Designing an antibody Fv against a DUF2283 protein

The target is a DUF2283 domain-containing protein from Planctomycetaceae: MKFVRYNDQVAVIVKSGQELLAENPGSDLDNHLGLWFGEVNEAGRPIVYTIPEEHVDAAETVSPIYQH

The starting Fv, numbered sequentially along each chain, is: VH: QVQLQESGPGLVKPSETLSLTCTVSGGSISSSDYYWGWIRQPPGKGLEWIGSIDYKGTANYNPSLKSRVTISVDTSKNQFSLKMNSMTAADTAVYYCARQPKIFVNTDDNQWIRFVDYWGQGTLVTVSS VL: QSALTQPPSVSGAPGQRVAISCTGSSAYFGDGIFVHWYQQLPRTAPKLLIYGLRRRPSGVPDRFSGSQSGTSASLVITGLQPEDEADYFCQSYENSTKVSVFGTGTKVTVL

Co-folded model of the target and the binder:
């Protein structure tokens, strides 16, 4: 898994820009990443935020799953 | 670091047009990543979103104000503006400019979220005879 | 008339837990439709406190947390501090109309 940091919070990259664009044709999401910060919705499915790739930084080792 | 600064008159006569400008510094208004918004707050009251615009000039407005509001963008000056016609005493408020990231949330139903990550300091506009 | 309703005020002693509700129509709550929260200290501009379901921007302490279920959202402040005395607003975005709406606001008083 690849970890990145957005606003000092660690996330896992779960979607590429190509995947985001394919799921949303005509969007400009190809320069974005789908980020997971360890949150799930009421149905237990991951909440994935799209963030421009240029707004994230490399992260090293800490899993975001423990964010509370 | 992005900063937003409102400028314009602090006093407007009833029935006249308010014209405000927001100058963006420490970042580019020409980014496809953001909407640029106007929000107001009457003294001692809550917040009301007026409208937002992107760098291409695509604007969305509060339906209750849409008939008298125009938001525009000037990318060459790194600025966006608010015009509000037919001002009344009820329009007396602090006016804020705002930056709103474009974030798409992917779960069961893919949805846009729109929050304000940076606010201007606000400018008081008084409507008085 | 706000589409999002908050209690006008809540209070607590230092160290206590307070919760602020935000309720409204289903257009402003749902899967992927989240309520965001702002803190407004006296005579200052609002500041983003929570975005999305539970995301905190840099510099916001973890004693602030958000939750959402059905047509209701809640901001919880644990370990209440004197500097938390402020107005708090929720905000949502309705995708089909592209309208942003703020809640009615809640004044938090620290006793």
């Amino acid at each position: 898994m690849k970890f990145v940091r957005y606003n000092d919070q660690v996330a896992v990259i779960v979607k590429s820009g190509q995947e985001l664009l394919a799921e949303n044709p005509g969007s400009d999401l190809d320069n974005h990443l789908g980020l997971w910060f360890g949150e799930v919705n009421e149905a237990g499915r991951p909440i994935v935020y799209t963030i421009p790739e240029e707004h994230v930084d490399a992260a090293e080792t800490v899993s975001p799953i423990y964010q509370h | 670091q992005v900063q937003l600064q409102e400028s314009g008159p602090g006093l407007v006569k009833p029935s006249e047009t308010l014209s405000l400008t927001c100058t963006v510094s420490g970042g580019s208004i020409s980014s496809s990543d953001y909407y640029w918004g106007w929000i107001r707050q009457p003294p001692g009251k809550g917040l009301e979103w007026i409208g937002s615009i992107d760098y291409k000039g695509t604007a969305n407005y509060n339906p209750s104000l849409k008939s008298r509001v125009t938001i525009s963008v000037d990318t060459s000056k790194n600025q966006f503006s608010l015009k509000m016609n037919s001002m009344t005493a009820a329009d007396t408020a602090v006016y804020y400019c705002a930056r709103q990231p474009k974030i798409f949330v992917n779960t069961d139903d893919n949805q846009w979220i729109r929050f304000v990550d940076y606010w201007g300091q606000g400018t008081l506009v008084t409507v008085s005879s | 008339q706000s589409a999002l309703t908050q209690p006008p005020s809540v209070s607590g002693a230092p160290g206590q837990r307070v919760a602020i509700s935000c309720t409204g129509s289903s257009a402003y709550f749902g899967d992927g439709i989240f309520v965001h929260w702002y803190q407004q200290l006296p005579r200052t501009a609002p500041k983003l406190l929570i975005y999305g379901l539970r995301r905190r921007p840099s510099g916001v302490p973890d004693r602030f947390s958000g939750s959402q279920s059905g047509t209701s959202a809640s901001l919880v402040i644990t370990g209440l501090q004197p500097e938390d005395e402020a107005d708090y607003f929720c905000q949502s975005y309705e995708n089909s109309t592209k309208v942003s709406v703020f809640g009615t606001g809640t004044k938090v008083t620290v006793l």

All structures and binding changes here are a computational model's predictions, and none has been observed experimentally.

1. What does VL Arg55Pro do in CDR-L2? Predicted binding is weaker. The arginine forms a salt bridge with target Glu39, hydrogen-bonds to Gln9 and lies against Phe37 and Tyr49. Proline, short and uncharged, keeps only the Phe37 contact, which probably explains the loss. The starting Fv remains the parent sequence.

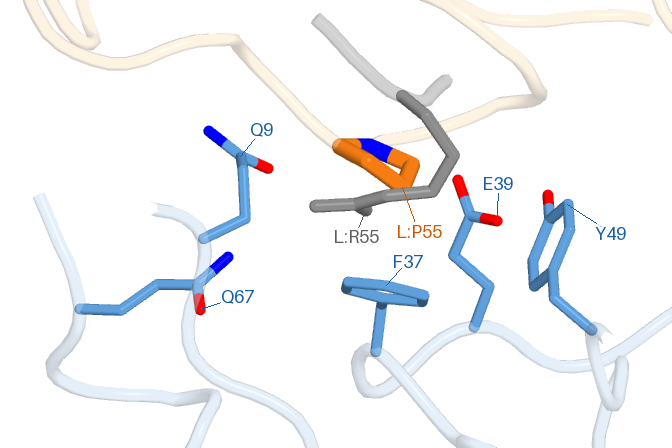
VL Arg55Pro near target Gln9, Phe37, Glu39 and Tyr49, with the old side chain gray, the new one orange and target residues blue. Each close-up shows one of several predicted models, with close polar atoms joined by dashes; the text follows the consensus of the predictions, so the two can differ.

2. How do VL Gly52Leu and Pro57Phe fare together in the same loop? The pair is disfavored by the calculation. Originally the glycine just grazes target Tyr49, and the proline grazes target Asn7. The mutant cannot be placed reliably on the target. Added bulk or an altered loop shape could be responsible, but neither mutation can be blamed individually.

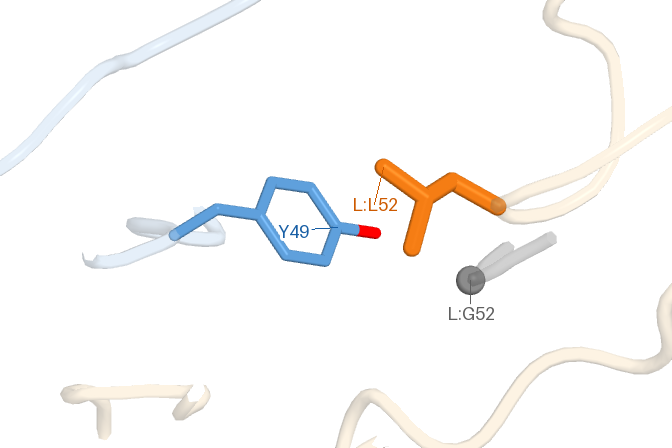
VL Gly52Leu beside target Tyr49.

3. What follows from VL Tyr51Lys, in the framework just before CDR-L2? This design is expected to be a much weaker binder. The tyrosine only brushes target Tyr6, Asn7 and Gln9, yet with lysine the model finds no dependable binding arrangement. Such light contacts hardly explain the loss, so the tyrosine may also support the neighboring loop.

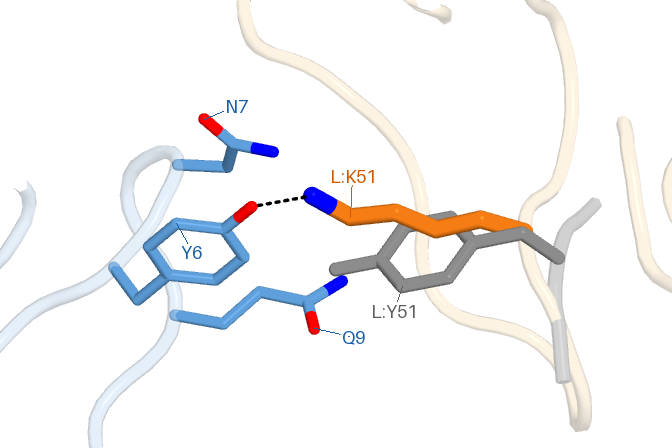
VL Tyr51Lys with target Tyr6, Asn7 and Gln9.

4. How does VL Arg54Asn in CDR-L2 compare with the parent sequence? It is predicted to bind better. Both residues hydrogen-bond to target Glu39 through their own backbone, so the contacts do not explain the gain. The long, charged side chain is apparently unnecessary here. This design becomes the parent sequence.

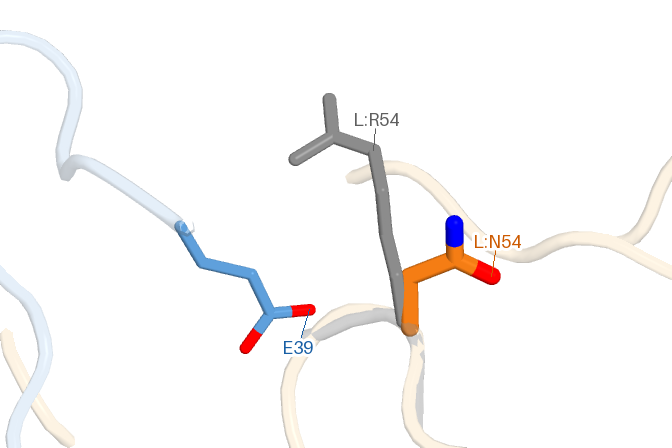
VL Arg54Asn next to target Glu39.

5. What happens with VL Ser58Leu, at the end of CDR-L2? Predicted binding is about the same. Serine hydrogen-bonds to target Asp8 and the backbone of Asn7, whereas leucine simply rests against Asp8. Elsewhere, VL Tyr51 loses its hydrogen bond to target Asn7, and VH Phe104 its contact with target Leu29. These interactions seem dispensable or offset by the new packing. Serine stays.

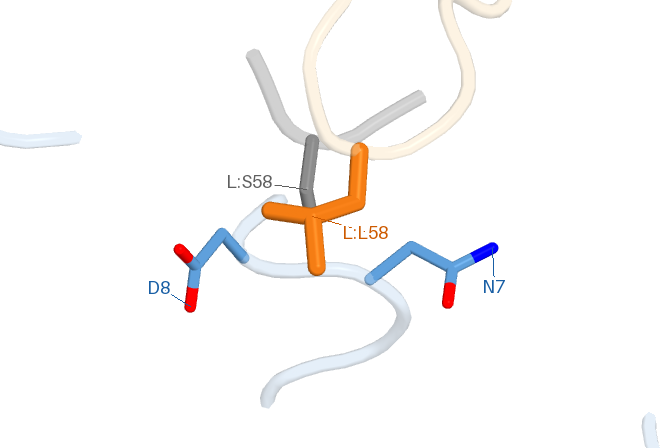
VL Ser58Leu with target Asn7 and Asp8.

6. What is the effect of VL Tyr51His, which puts a smaller aromatic ring at this framework position? The calculation strongly disfavors it. In the current parent sequence the tyrosine hydrogen-bonds to target Asn7; with histidine, the complex is too uncertain to interpret. Since lysine also fares badly, the position seems to need tyrosine's particular size and reach.

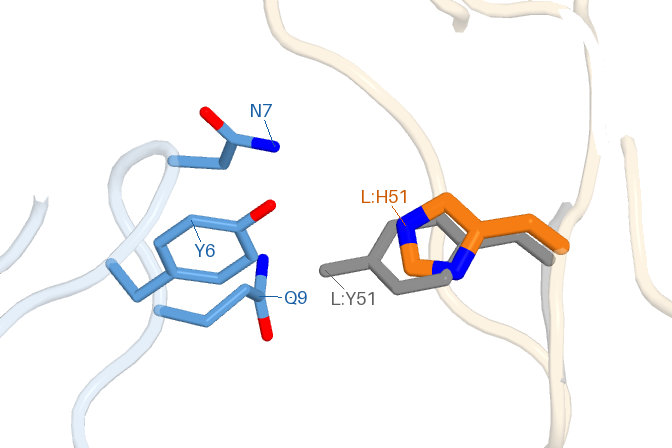
VL Tyr51His near target Tyr6, Asn7 and Gln9.

7. Does VH Asp108Val in CDR-H3 change anything? Predicted binding barely moves. Aspartate lies against target Arg45 and forms a salt bridge with it, while valine makes no lasting target contact. The charge pair therefore seems to contribute little, as is common when water competes for both partners. The mutation is not kept.

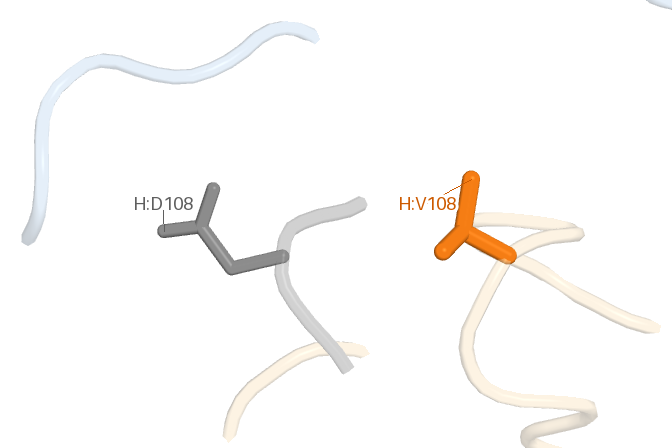
VH Asp108Val, with the parent sequence laid onto the new pose and no target residue near enough to draw.

8. What does VL Arg55Pro do now that its neighbor is VL Asn54? The design is predicted to bind far worse. Proline touches target Phe37 and Tyr49 but gives up the Glu39 salt bridge and the Gln9 hydrogen bond. VL Asn54 also trades its backbone hydrogen bond to target Glu39 for simple contact. Proline may thus both remove the arginine's polar interactions and disturb the adjacent backbone.

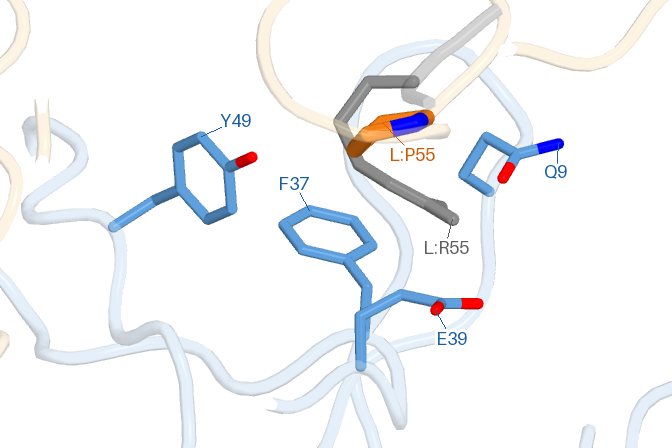
VL Arg55Pro among target Gln9, Phe37, Glu39 and Tyr49.

9. How is VH Val105Asp received in the middle of CDR-H3? Predicted binding is much weaker. Valine sits against the ring of target Tyr49, and the aspartate version yields no trustworthy pose. A likely reason is the cost of stripping water from a charged group to place it on a largely nonpolar surface.

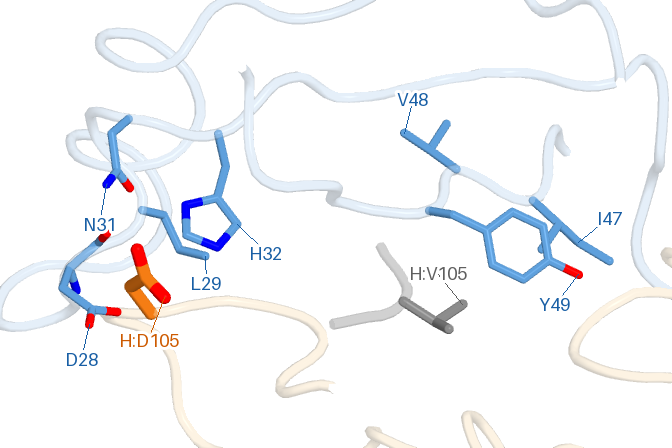
VH Val105Asp laid onto the parent sequence's pose, near target Leu29, Ile47, Val48 and Tyr49.

10. What comes of combining VH Asp33Trp in CDR-H1 with VL Phe34Val in CDR-L1? A far weaker binder is expected. The aspartate contacts target Pro52 and hydrogen-bonds to His55, though it lies close to the like-charged Glu54. The phenylalanine covers target Ile47. With both replaced, the model cannot settle on a complex. Tryptophan might crowd its site, or valine might leave a gap; this design cannot separate the two.

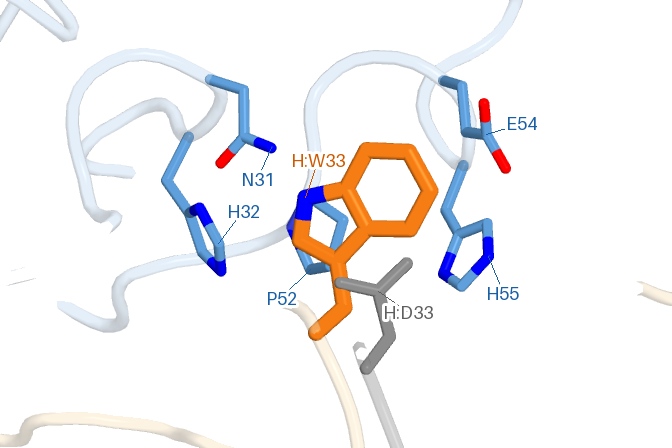
VH Asp33Trp with target His32, Pro52, Glu54 and His55.

11. Where do VH Pro101Tyr and Phe104Leu, both in CDR-H3, take the design? Together they are favored by the calculation. Proline makes no consistent target contact, while tyrosine reaches target Pro52 and His55 and hydrogen-bonds to the latter. Leucine preserves phenylalanine's backbone hydrogen bonds and packing with target Thr50, but no longer touches Asn24 or Leu29.

Nearby, VH Ser32 gains a hydrogen bond to target Asp28, VH Asp33 switches its hydrogen bond from target His55 to His32, and VH Ile113 leaves target Tyr49. Neither mutation can take sole credit, and both enter the parent sequence.

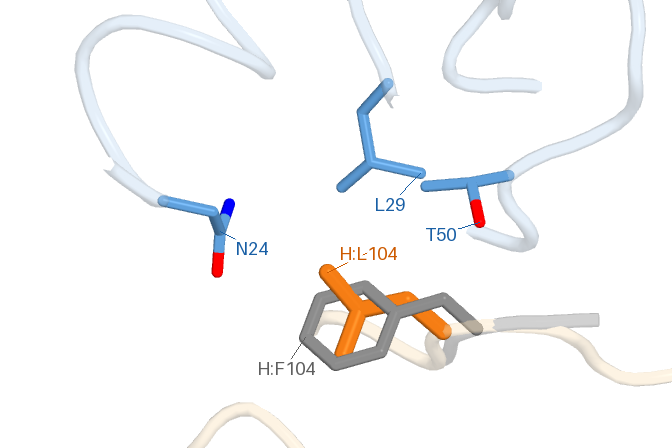
VH Phe104Leu with target Asn24, Leu29 and Thr50.

12. What about VH Asn106Ile, further along CDR-H3? Predicted binding is stronger. Asparagine hydrogen-bonds to target Lys15; isoleucine instead nestles against Lys15 and Thr50, while the backbone-to-backbone hydrogen bond with target Val48 persists. Lysine's long carbon chain and threonine's methyl group offer nonpolar surface, which plausibly suits a medium-sized aliphatic residue. The mutation is carried forward.

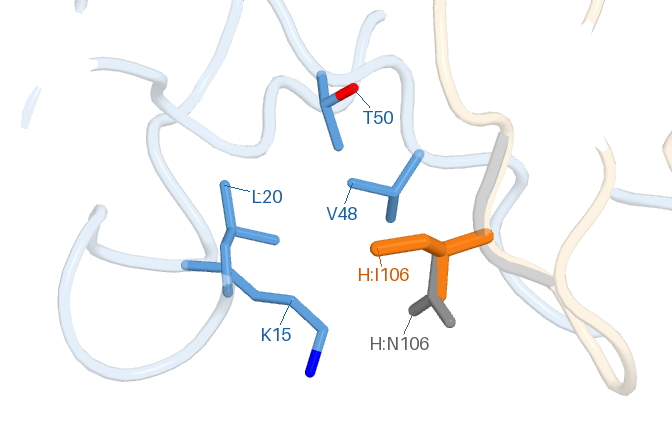
VH Asn106Ile among target Lys15, Leu20, Val48 and Thr50.

13. How does VH Tyr101Ile affect the design? It is predicted to bind about as well as the parent sequence. Tyrosine now hydrogen-bonds to target Tyr6 and His55 and lies against Pro52 and His55. Isoleucine merely skims Tyr6, while VH Ser32 gains packing against target Asp28. The tyrosine's contacts thus look inessential, and the earlier gain may owe more to removing proline or to VH Leu104. Tyrosine is retained.

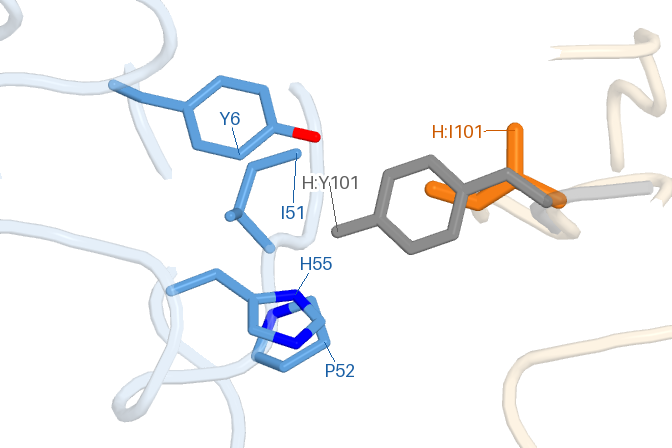
VH Tyr101Ile near target Tyr6, Ile51, Pro52 and His55.

14. What results from VL Arg56Lys, an exchange of positive residues in CDR-L2? The calculation has no real preference. Either residue makes only glancing contact with target Asn7 and Gln9, so little is at stake. VL Ser58 loses its hydrogen bond to the target Asn7 backbone at no apparent cost. Arginine stays.

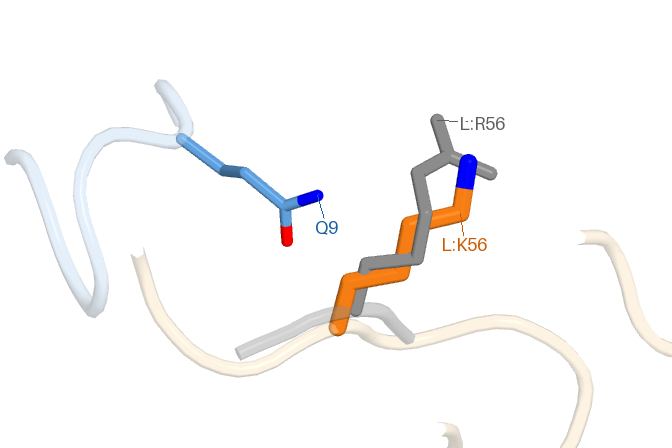
VL Arg56Lys beside target Gln9.

15. What if VH Leu104Asn puts a polar residue of similar size into CDR-H3? The design is expected to be a weaker binder. Asparagine keeps the backbone hydrogen bonds and packing with target Thr50, and even touches Leu29, so lost contacts are not the explanation. Its amide may be poorly suited to a site that accommodates nonpolar leucine and phenylalanine. Leucine remains.

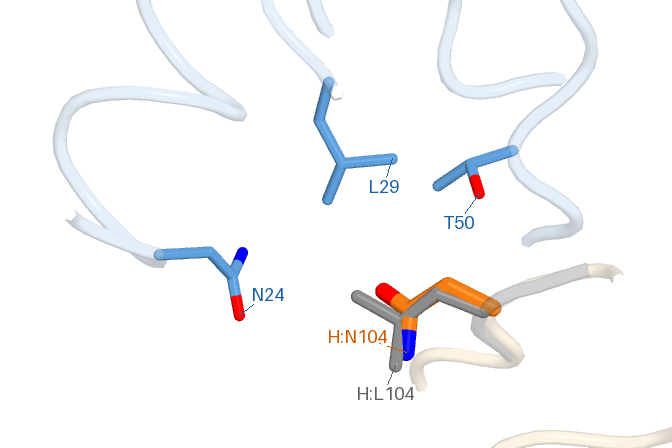
VH Leu104Asn with target Asn24, Leu29 and Thr50.

16. How does VH Ile106Leu, a swap between isomers, turn out? Predicted binding is essentially unchanged. Leucine keeps the contacts with target Lys15 and Thr50 and the backbone bond to Val48, and adds packing against Val48. Size and nonpolar character seem to matter more than where the side chain branches. The parent sequence keeps isoleucine.

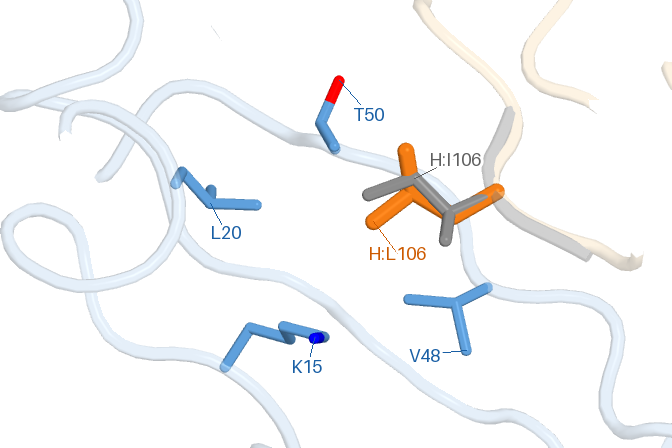
VH Ile106Leu among target Lys15, Leu20, Val48 and Thr50.

17. What does lengthening the acidic side chain with VH Asp33Glu do in CDR-H1? The design is expected to bind much as before. Glutamate drops the hydrogen bond to target His32, but still touches Pro52 and still sits near the negative charge of Glu54. That hydrogen bond appears to add little. Aspartate is kept.

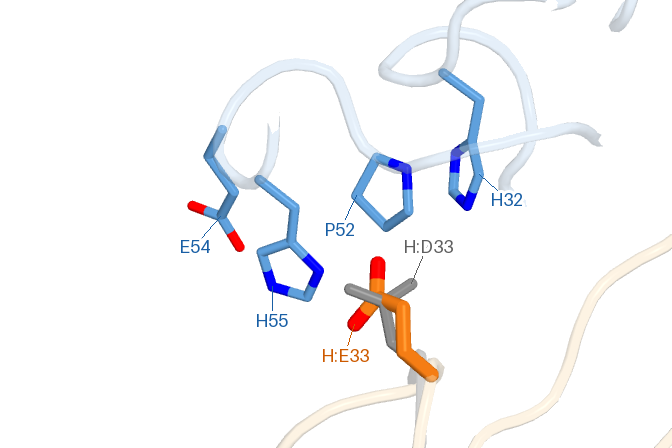
VH Asp33Glu near target His32, Pro52, Glu54 and His55.

18. How does VH Ile106Tyr fare in CDR-H3? It is predicted to bind worse. Tyrosine keeps isoleucine's contacts, adds packing against target Leu20 and Val48, and hydrogen-bonds to target Glu23 and Asn24. The extra contacts do not account for the decline; perhaps the large ring fits with strain, or its hydroxyl gives up favorable bonds to water. Isoleucine stays.

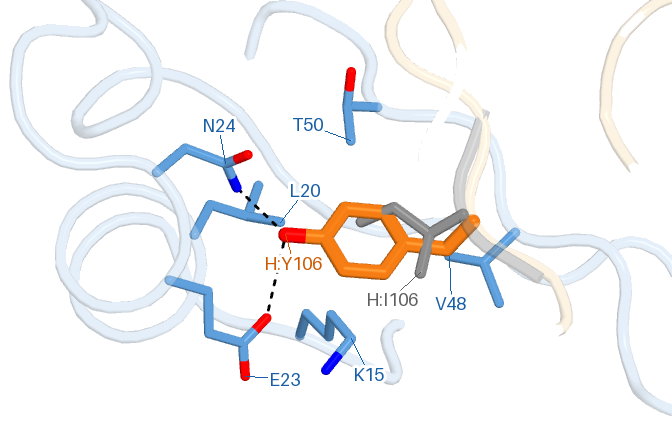
VH Ile106Tyr with target Lys15, Leu20, Glu23, Asn24, Val48 and Thr50.

The best design comes from step 12 and is predicted to bind far better than the start, in a confidently modelled complex. It carries VL Arg54Asn with VH Pro101Tyr, Phe104Leu and Asn106Ile: VH: QVQLQESGPGLVKPSETLSLTCTVSGGSISSSDYYWGWIRQPPGKGLEWIGSIDYKGTANYNPSLKSRVTISVDTSKNQFSLKMNSMTAADTAVYYCARQYKILVITDDNQWIRFVDYWGQGTLVTVSS VL: QSALTQPPSVSGAPGQRVAISCTGSSAYFGDGIFVHWYQQLPRTAPKLLIYGLNRRPSGVPDRFSGSQSGTSASLVITGLQPEDEADYFCQSYENSTKVSVFGTGTKVTVL

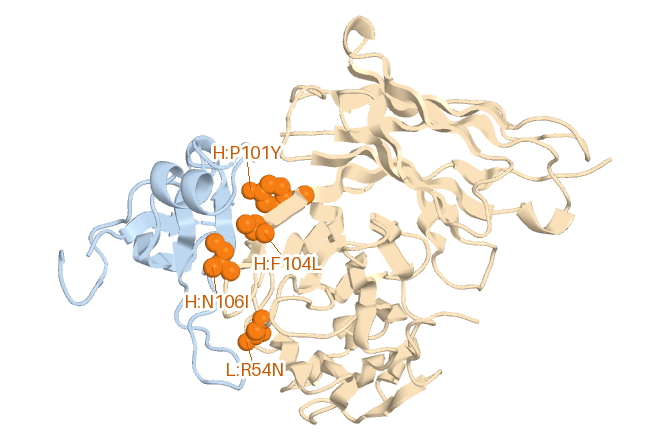
The whole final complex, with the target pale blue, the binder pale orange and side chains that differ from the start as orange spheres.

What, then, does this target want? The predictions favor a CDR-H3 that runs along target Ile47 to Ile51, with backbone hydrogen bonds from VH 104 to target Thr50 and from VH 106 to target Val48. The side chains there are best kept nonpolar: leucine at VH 104, valine at VH 105 against target Tyr49, and isoleucine or leucine at VH 106. VH Ile103 and VL Phe34 also cover this stretch, though neither is changed alone.

On the light chain, the predictions favor keeping VL Tyr51 near target Asn7 and VL Arg55 engaged with target Glu39, Gln9, Phe37 and Tyr49. They prefer asparagine to arginine at VL 54. There is more freedom at VH 33, 101 and 108 and VL 56 and 58, where the single replacements tried make little difference, even when a hydrogen bond or salt bridge disappears.

The calculation advises against asparagine at VH 104, aspartate at VH 105, tyrosine at VH 106, proline at VL 55, and lysine or histidine at VL 51. It also disfavors VL Gly52Leu paired with Pro57Phe, and VH Asp33Trp paired with VL Phe34Val. Overall, it favors side chains whose size and polarity match the target surface over those that simply add contacts.